# Substitutions in a minibinder against a DUF2240 family protein

The target is a DUF2240 family protein, or possibly one domain of it.

Target sequence: MSLRTAVAAPFVQAGSDQLPRSDFVVDLSLDRDWFSPEQAKRLIDVAEGEGLLTASDGTLKLTFESASVTIPDGYQPDESILRKRSTFERVLDTVVAEGTDKQQAVAAINGLQSDLGVTLETAAILYARRQGIDVDEAIDRTLEAL

Starting binder: SIEKKFEEFFEKYKKNFSPENVELFKKFFERLMKNIKLGKFNGEEIKIEYNKLILKFLKFAKFR

In silico complex, binder last:
Amino acid sequence: MSLRTAVAAPFVQAGSDQLPRSDFVVDLSLDRDWFSPEQAKRLIDVAEGEGLLTASDGTLKLTFESASVTIPDGYQPDESILRKRSTFERVLDTVVAEGTDKQQAVAAINGLQSDLGVTLETAAILYARRQGIDVDEAIDRTLEAL
Amino acid sequence: SIEKKFEEFFEKYKKNFSPENVELFKKFFERLMKNIKLGKFNGEEIKIEYNKLILKFLKFAKFR
């Protein structure tokens, strides 16, 4: 929710679901002083990866209506929203969304990591694959990062 | 040792693969071990290559 609110704020101010990339950065950094220009640029990358906006030729477009977002008085986002979800977090979230208890899944994944001598990401992928979850994208991402 | 961990993984999951894929995975592991013996990888690189092998294996696995 904090990520969605922070990403929407420049669009709410503009009254549009489209903005130049530069206007987005200026709004969050110079106008609101929430982020440095570099942090605002990173927020674009994070938001795009989460499906909250798309970027094309210097123009940003929200994937939802800015009019649906209310920015509380005195709101200031936590810098933690700039952290991109790891492959492990993405896979674990999917496993939990499919109905597995989070604590149970984490315990099983840690056991696989220890037993097989693999990375946490690889263990999570193995666990999800055994649950019947499509992990091809996660495998490809992990292979590219190695 | 990586050989022991590979053997444990392989024995546990080999039934989840076609005979063709089992043979292919064995060849990939043999190739990894040959490169290690030739000194092509340091300890961290060995862990990376082992994880790559397991991930490729998982793309072909059928868990049903």

All structures and outcomes here come from computational prediction rather than measurement, and real binding may differ.

## Step 1: lysine in place of Tyr13, histidine in place of Leu58

This pair of binder substitutions is predicted to bind much more weakly than the parent, the best design so far, which stays until a step improves on it. Tyr13, in the binder's first helix, touches target Leu126 and hydrogen-bonds to Arg130. Leu58, in the third helix, also rests on Leu126. Two polar replacements may cover that leucine poorly, but the variant cannot be placed reliably on the target, so its contacts are unknown.

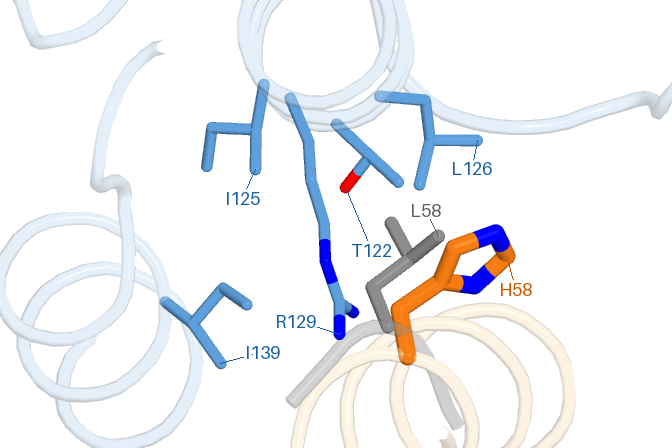
Histidine (orange) in place of Leu58 (gray), with target residues including Leu126 and Arg129 in blue. In every panel, a dashed line is a polar contact in that particular model; the text counts only contacts that most of the models share.

## Step 2: arginine in place of Leu55, glutamate in place of Lys59

Predicted binding is much weaker, with no dependable bound structure. In the parent's third helix, Leu55 sits among target Thr122, Ile125, Ile139, Thr142 and Leu143, while Lys59 touches Ile139 and forms a salt bridge with Asp140. The substitutions would bring charge to a largely nonpolar patch and set one acid against another; either could be costly.

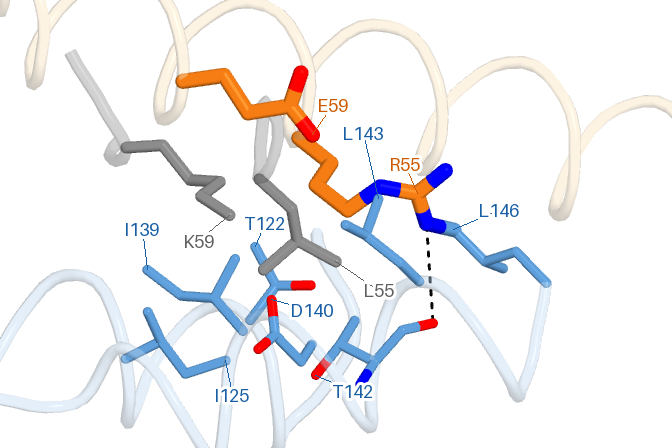
Arginine in place of Leu55 and glutamate in place of Lys59, with target Ile125, Ile139, Asp140 and Leu143.

## Step 3: methionine in place of Leu55, asparagine in place of Lys59

The variant is expected to be a much weaker binder, and its position on the target is uncertain. Methionine is hydrophobic but more flexible than leucine, and neutral asparagine cannot form a salt bridge with target Asp140. Even these milder changes seem to be too much when made together.

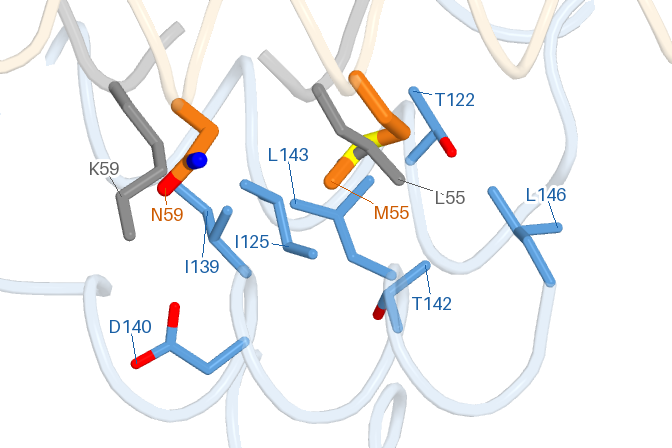
Methionine in place of Leu55 and asparagine in place of Lys59, with target Thr122, Ile139, Asp140 and Leu143.

## Step 4: histidine in place of Lys52, isoleucine in place of Leu58, glutamate in place of Lys59

This design is predicted to bind more weakly. His52 keeps the lysine's contacts with target Leu143 and Leu146, and Ile58 adds packing against Arg129. Glu59 still touches Ile139 but now puts a negative charge beside Asp140. That repulsion is a plausible cause, although binder Asn51 also loses a hydrogen bond to target Thr119.

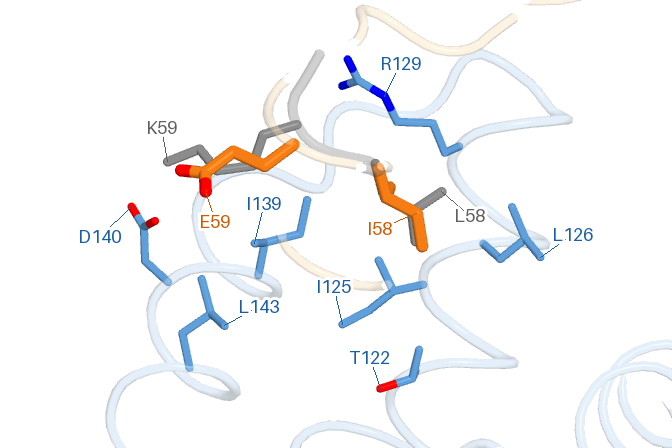
Isoleucine in place of Leu58 and glutamate in place of Lys59, with target Leu126, Arg129, Ile139 and Asp140.

## Step 5: alanine in place of Leu38, phenylalanine in place of Tyr50

Predicted binding is stronger, and this design becomes the parent. Position 38, in the second helix, makes no lasting contact with the target before or after. Phe50, in the third, still lies against target Val118 but lacks the hydroxyl that bonded to the Leu116 backbone. Binder Lys12 gains contacts with target Leu112, Asp115 and Leu116, while Tyr13 loses its hydrogen bond to Arg130. A shift in the first helix's seating may explain the gain, which cannot be assigned to either substitution.

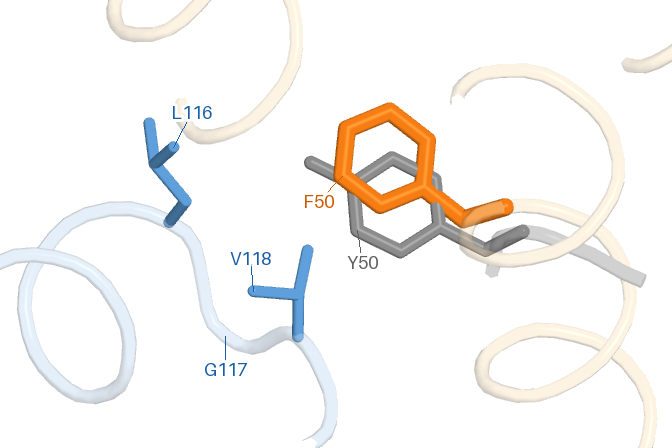
Phenylalanine in place of Tyr50, with target Leu116, Gly117 and Val118.

## Step 6: tyrosine in place of Asn16, isoleucine in place of Leu58

The pair is predicted to bind much more weakly. Asn16, in the first helix, hydrogen-bonds to target Arg130, which the bulkier tyrosine only grazes. Ile58 broadens its packing to target Ile125, Arg129 and Ile139, but binder Lys12 loses its new packing contacts. Local gains on one helix apparently fail to offset losses on the other.

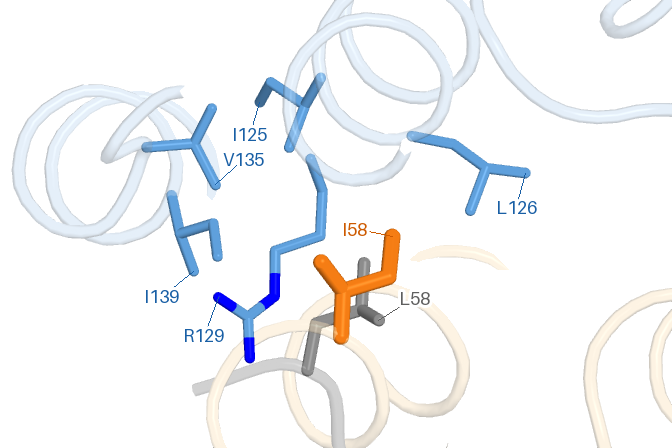
Isoleucine in place of Leu58, with target Ile125, Leu126, Arg129 and Ile139.

## Step 7: glutamine in place of Lys12, alanine in place of Leu58

A weaker binder is expected. Lys12 lies along target Leu112 and Leu116, forms a salt bridge with Asp115 and makes a backbone hydrogen bond to Arg130. The shorter, neutral glutamine holds none of these. Ala58 keeps the backbone bond to target Arg129 but no longer reaches Leu126, so both substitutions plausibly contribute.

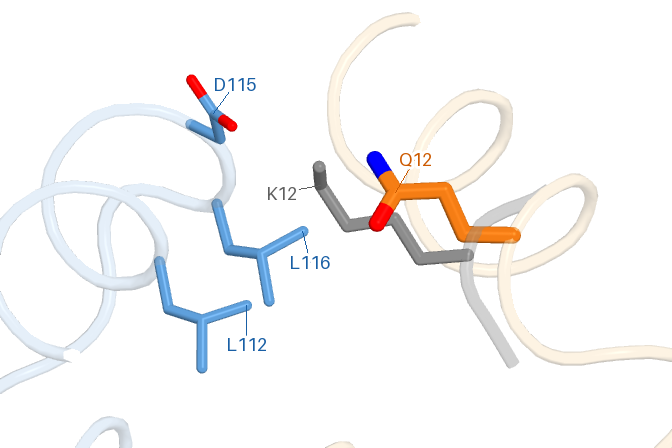
Glutamine in place of Lys12, with target Leu112, Asp115 and Leu116.

## Step 8: arginine in place of Lys5, lysine in place of Glu8, phenylalanine in place of Tyr13

These first-helix substitutions are predicted to bind more tightly and are carried forward. Arg5 exchanges hydrogen bonds to the target backbone at Ser114 and Asp115 for one at Gly117. Lys8 only brushes the target, but removes an acid from beside Asp115. Phe13 adds target Leu112 to its contacts with Leu126 and Arg130. Less repulsion and wider nonpolar contact are both credible reasons.

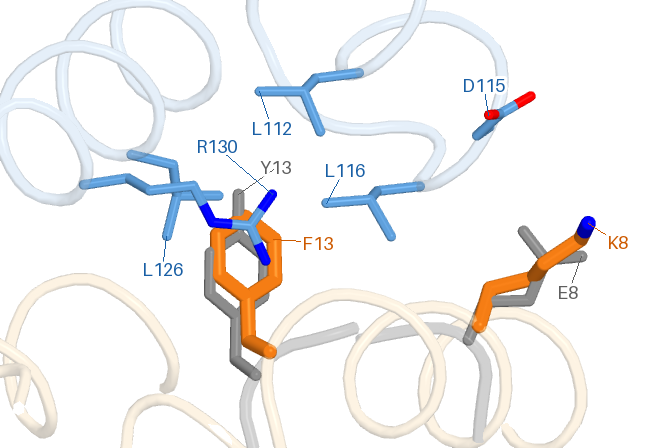
Phenylalanine in place of Tyr13 and lysine in place of Glu8, with target Leu112, Asp115, Leu126 and Arg130.

## Step 9: arginine in place of Lys56, asparagine in place of Arg64

Predicted binding is essentially unchanged, and the parent stays. Arg56, in the third helix, leans on target Leu143 as the lysine does, presumably because both offer a long aliphatic stem. Neither residue at the binder's C-terminal position 64 holds a contact with the target.

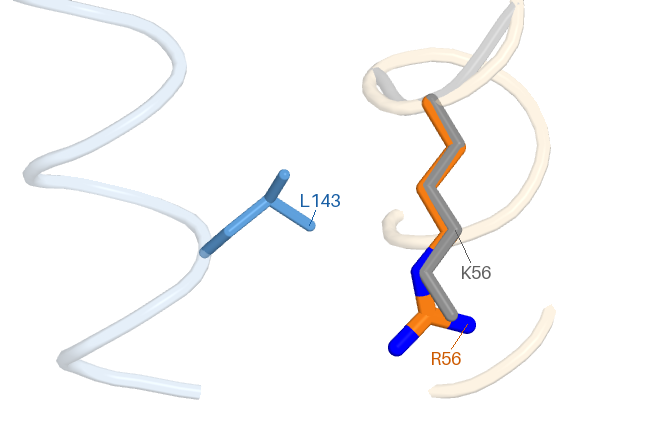
Arginine in place of Lys56, with target Leu143.

## Step 10: serine in place of Arg5, proline in place of Ala61

This variant is predicted to bind more weakly. Ser5 touches target Leu116 and bonds to its backbone, but loses Gly117. Ala61, in the binder's tail, makes a backbone hydrogen bond to target Arg129 that disappears with proline. Binder Asn16 and Phe63 also lose their interactions with target Arg130, suggesting that the rigid proline may disturb this edge of the interface.

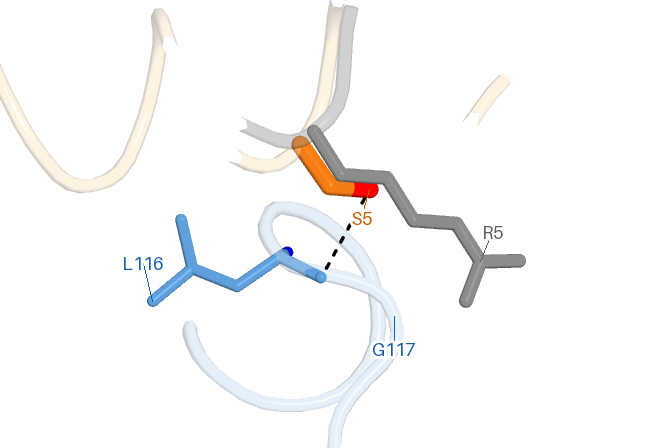
Serine in place of Arg5, with target Leu116 and Gly117.

## Step 11: isoleucine in place of Arg5, alanine in place of Phe9, glutamate in place of Lys62

The result is expected to be a much weaker binder. Ile5 loses the arginine's hold on target Leu116 and Gly117. Phe9, in the first helix, spans target Leu116 and Leu126, whereas alanine scarcely reaches Leu116. Glu62 removes a positive charge near target Arg129 but hardly touches it, probably too little to repay the lost packing.

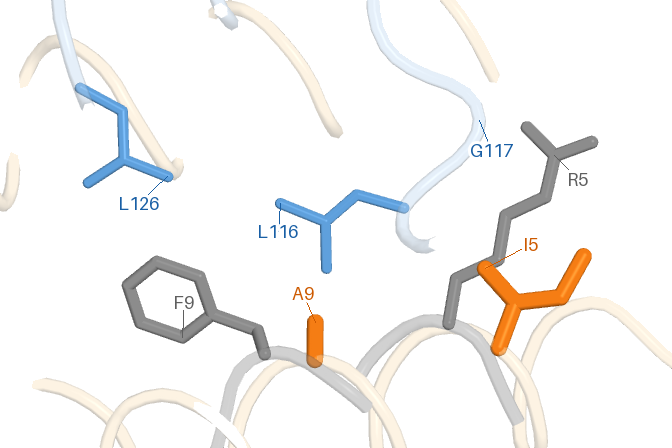
Isoleucine in place of Arg5 and alanine in place of Phe9, with target Leu116, Gly117 and Leu126.

## Step 12: tyrosine in place of Arg5, tryptophan in place of Phe13

Predicted binding becomes much weaker. Tyr5 still covers target Leu116 and Gly117, with its backbone partner now Leu116. Trp13 keeps Leu126 and gains Leu116 but gives up Leu112 and Arg130, and binder Lys12 loses its links to those same two target residues. The larger ring may crowd this part of the helix out of position.

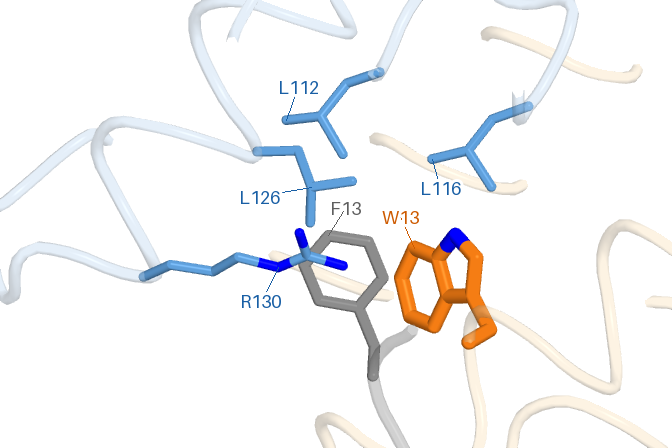
Tryptophan in place of Phe13, with target Leu112, Leu116, Leu126 and Arg130.

## Step 13: methionine in place of Lys12, arginine in place of Leu55

These substitutions are predicted to bind much more weakly. Met12 retains only target Leu112, losing the salt bridge with Asp115. Arg55 finds a salt bridge with target Glu121 and touches Thr142 and Leu146, but leaves Thr122, Ile125, Ile139 and Leu143. The new ion pair seems a poor exchange for the leucine's packing.

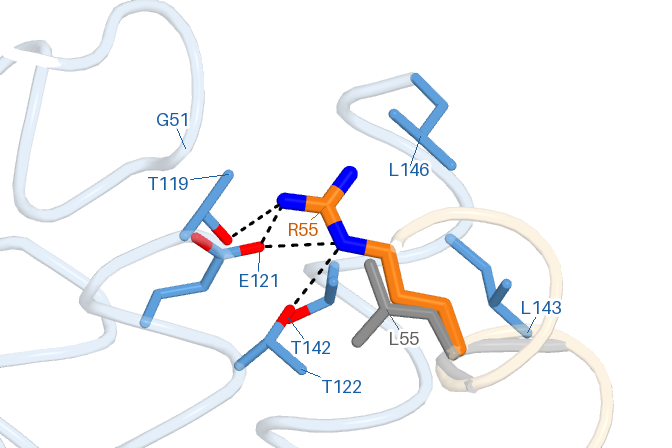
Arginine in place of Leu55, with the old binder laid onto the new pose and target Glu121, Thr122, Thr142 and Leu146.

## Step 14: aspartate in place of Lys12, isoleucine in place of Leu55

Here predicted binding is weaker. Asp12 has the wrong charge to pair with target Asp115 and only skims Leu112 and Arg130. Ile55 keeps target Thr122, Thr142 and Leu143 but misses Ile125 and Ile139. Although an isomer of leucine, it branches nearer the backbone and may fill this patch less well.

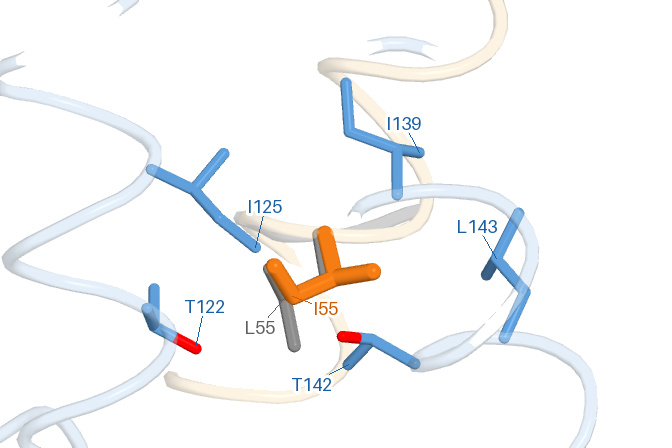
Isoleucine in place of Leu55, with the old binder laid onto the new pose and target Thr122, Ile125, Ile139 and Leu143.

## Step 15: glutamine in place of Phe13, valine in place of Leu58

This design is expected to be a stronger binder and becomes the parent. Gln13 gives up the ring's packing, remaining only lightly in touch with target Arg130. Val58 loses the backbone bond to target Arg129 but packs against Leu126, Arg129 and Ile139. Binder Ile2 now reaches target Leu116, and Arg5 moves to Asp115 and its backbone. Two smaller side chains may let the helices settle differently, but the contacts alone do not explain the gain: isoleucine at 58 also packs broadly, in designs that fare worse.

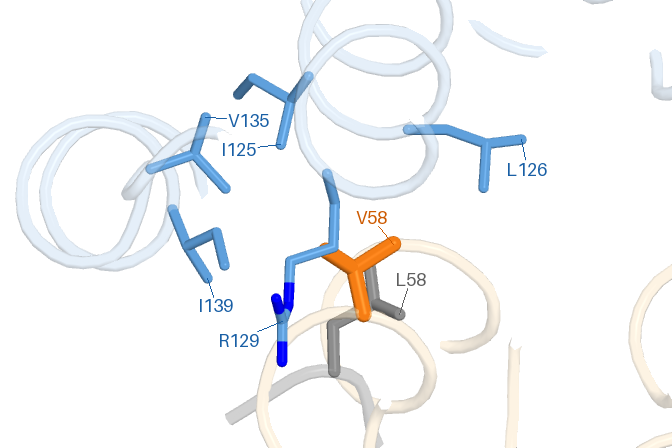
Valine in place of Leu58, with target Leu126, Arg129 and Ile139.

## Step 16: tyrosine in place of Ile2, histidine in place of Phe9

The variant is predicted to bind much more weakly. Near the start of the first helix, Tyr2 touches target Gly117 instead of Leu116. Phe9 now spans target Leu112, Leu116 and Leu126, of which the smaller, more polar histidine keeps only Leu116. Binder Phe17 also leaves target Arg129 and Arg130. Poorer coverage of the leucines is a likely contributor.

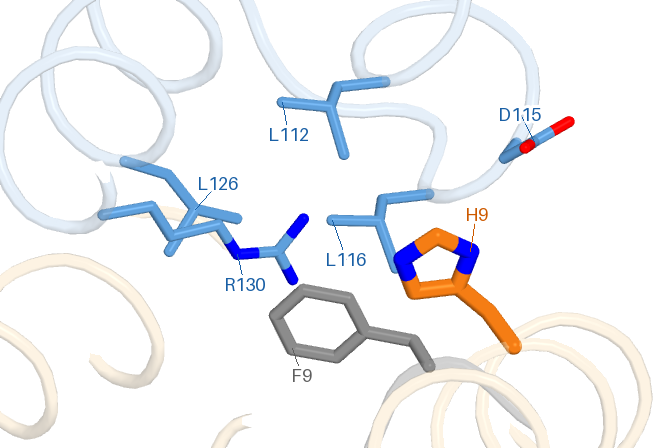
Histidine in place of Phe9, with target Leu112, Leu116 and Leu126.

## Step 17: tyrosine in place of Phe50, valine in place of Leu55

Predicted binding is much weaker. Where Phe50 only brushes the target, tyrosine restores the bond to the Leu116 backbone and packs on Leu116 and Val118. The shorter Val55 gains target Ile139 but loses Ile125 and Thr142, while binder Ile2 and Phe6 both leave target Leu116. Either an underfilled patch at 55 or displacement of the first helix by the tyrosine could be responsible.

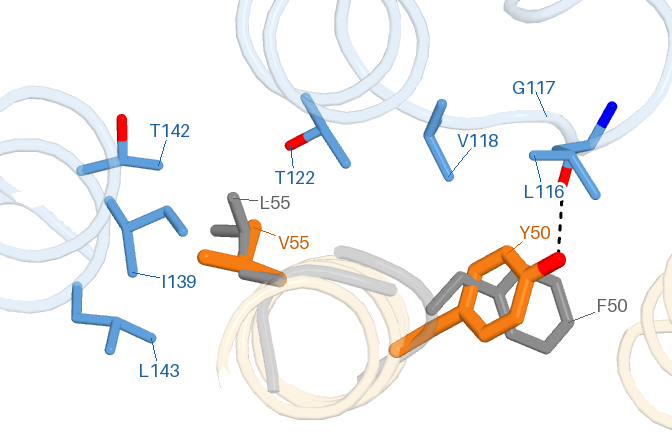
Valine in place of Leu55 and tyrosine in place of Phe50, with target Leu116, Val118, Thr122 and Leu143.

## What the target asks of a binder

The best design comes from step 15 and is predicted to bind much more tightly than the start, with a confidently modelled interface. It differs by Arg5, Lys8, Gln13, Ala38, Phe50 and Val58.

Final binder: SIEKRFEKFFEKQKKNFSPENVELFKKFFERLMKNIKAGKFNGEEIKIEFNKLILKFVKFAKFR

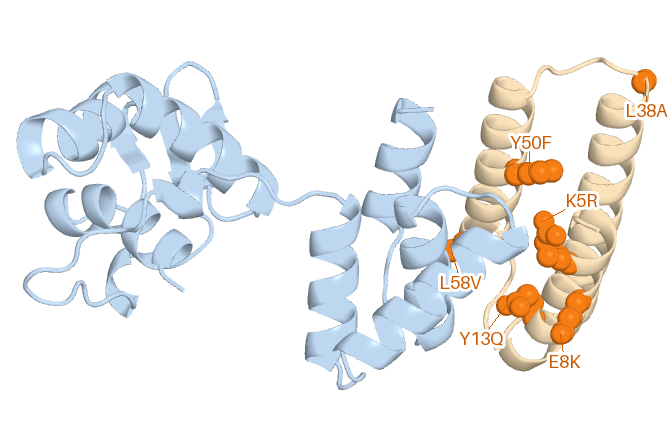
The final complex, with the target pale blue, the binder pale orange and side chains that differ from the start as orange spheres.

The predictions favor two helices covering a largely nonpolar surface. On the first, Phe9 spans target Leu112, Leu116 and Leu126, helped at Leu116 by Ile2 and Phe6. On the third, Ile54 and Val58 meet target Leu126, and Leu55 sits among Thr122, Ile125, Thr142 and Leu143. The binder's loop residues Phe17 and Phe63 lie against target Arg129 and Arg130.

Polar contacts complete the fit: binder Asn51 hydrogen-bonds to target Thr119 and Thr122, Arg5 bonds to the Asp115 backbone, and Lys59 pairs with Asp140. The predictions also favor keeping Lys12, although it is not among the final design's main contacts, and they do not require a ring at 13 or a hydroxyl at 50.

Since every step combines substitutions, advice on single positions remains an inference. The predictions weigh against acids facing target Asp115 or Asp140, a small or polar residue at binder position 9, tryptophan at 13 and proline at 61. They also weigh against replacing Leu55, where even hydrophobic alternatives appear only in designs expected to bind more weakly.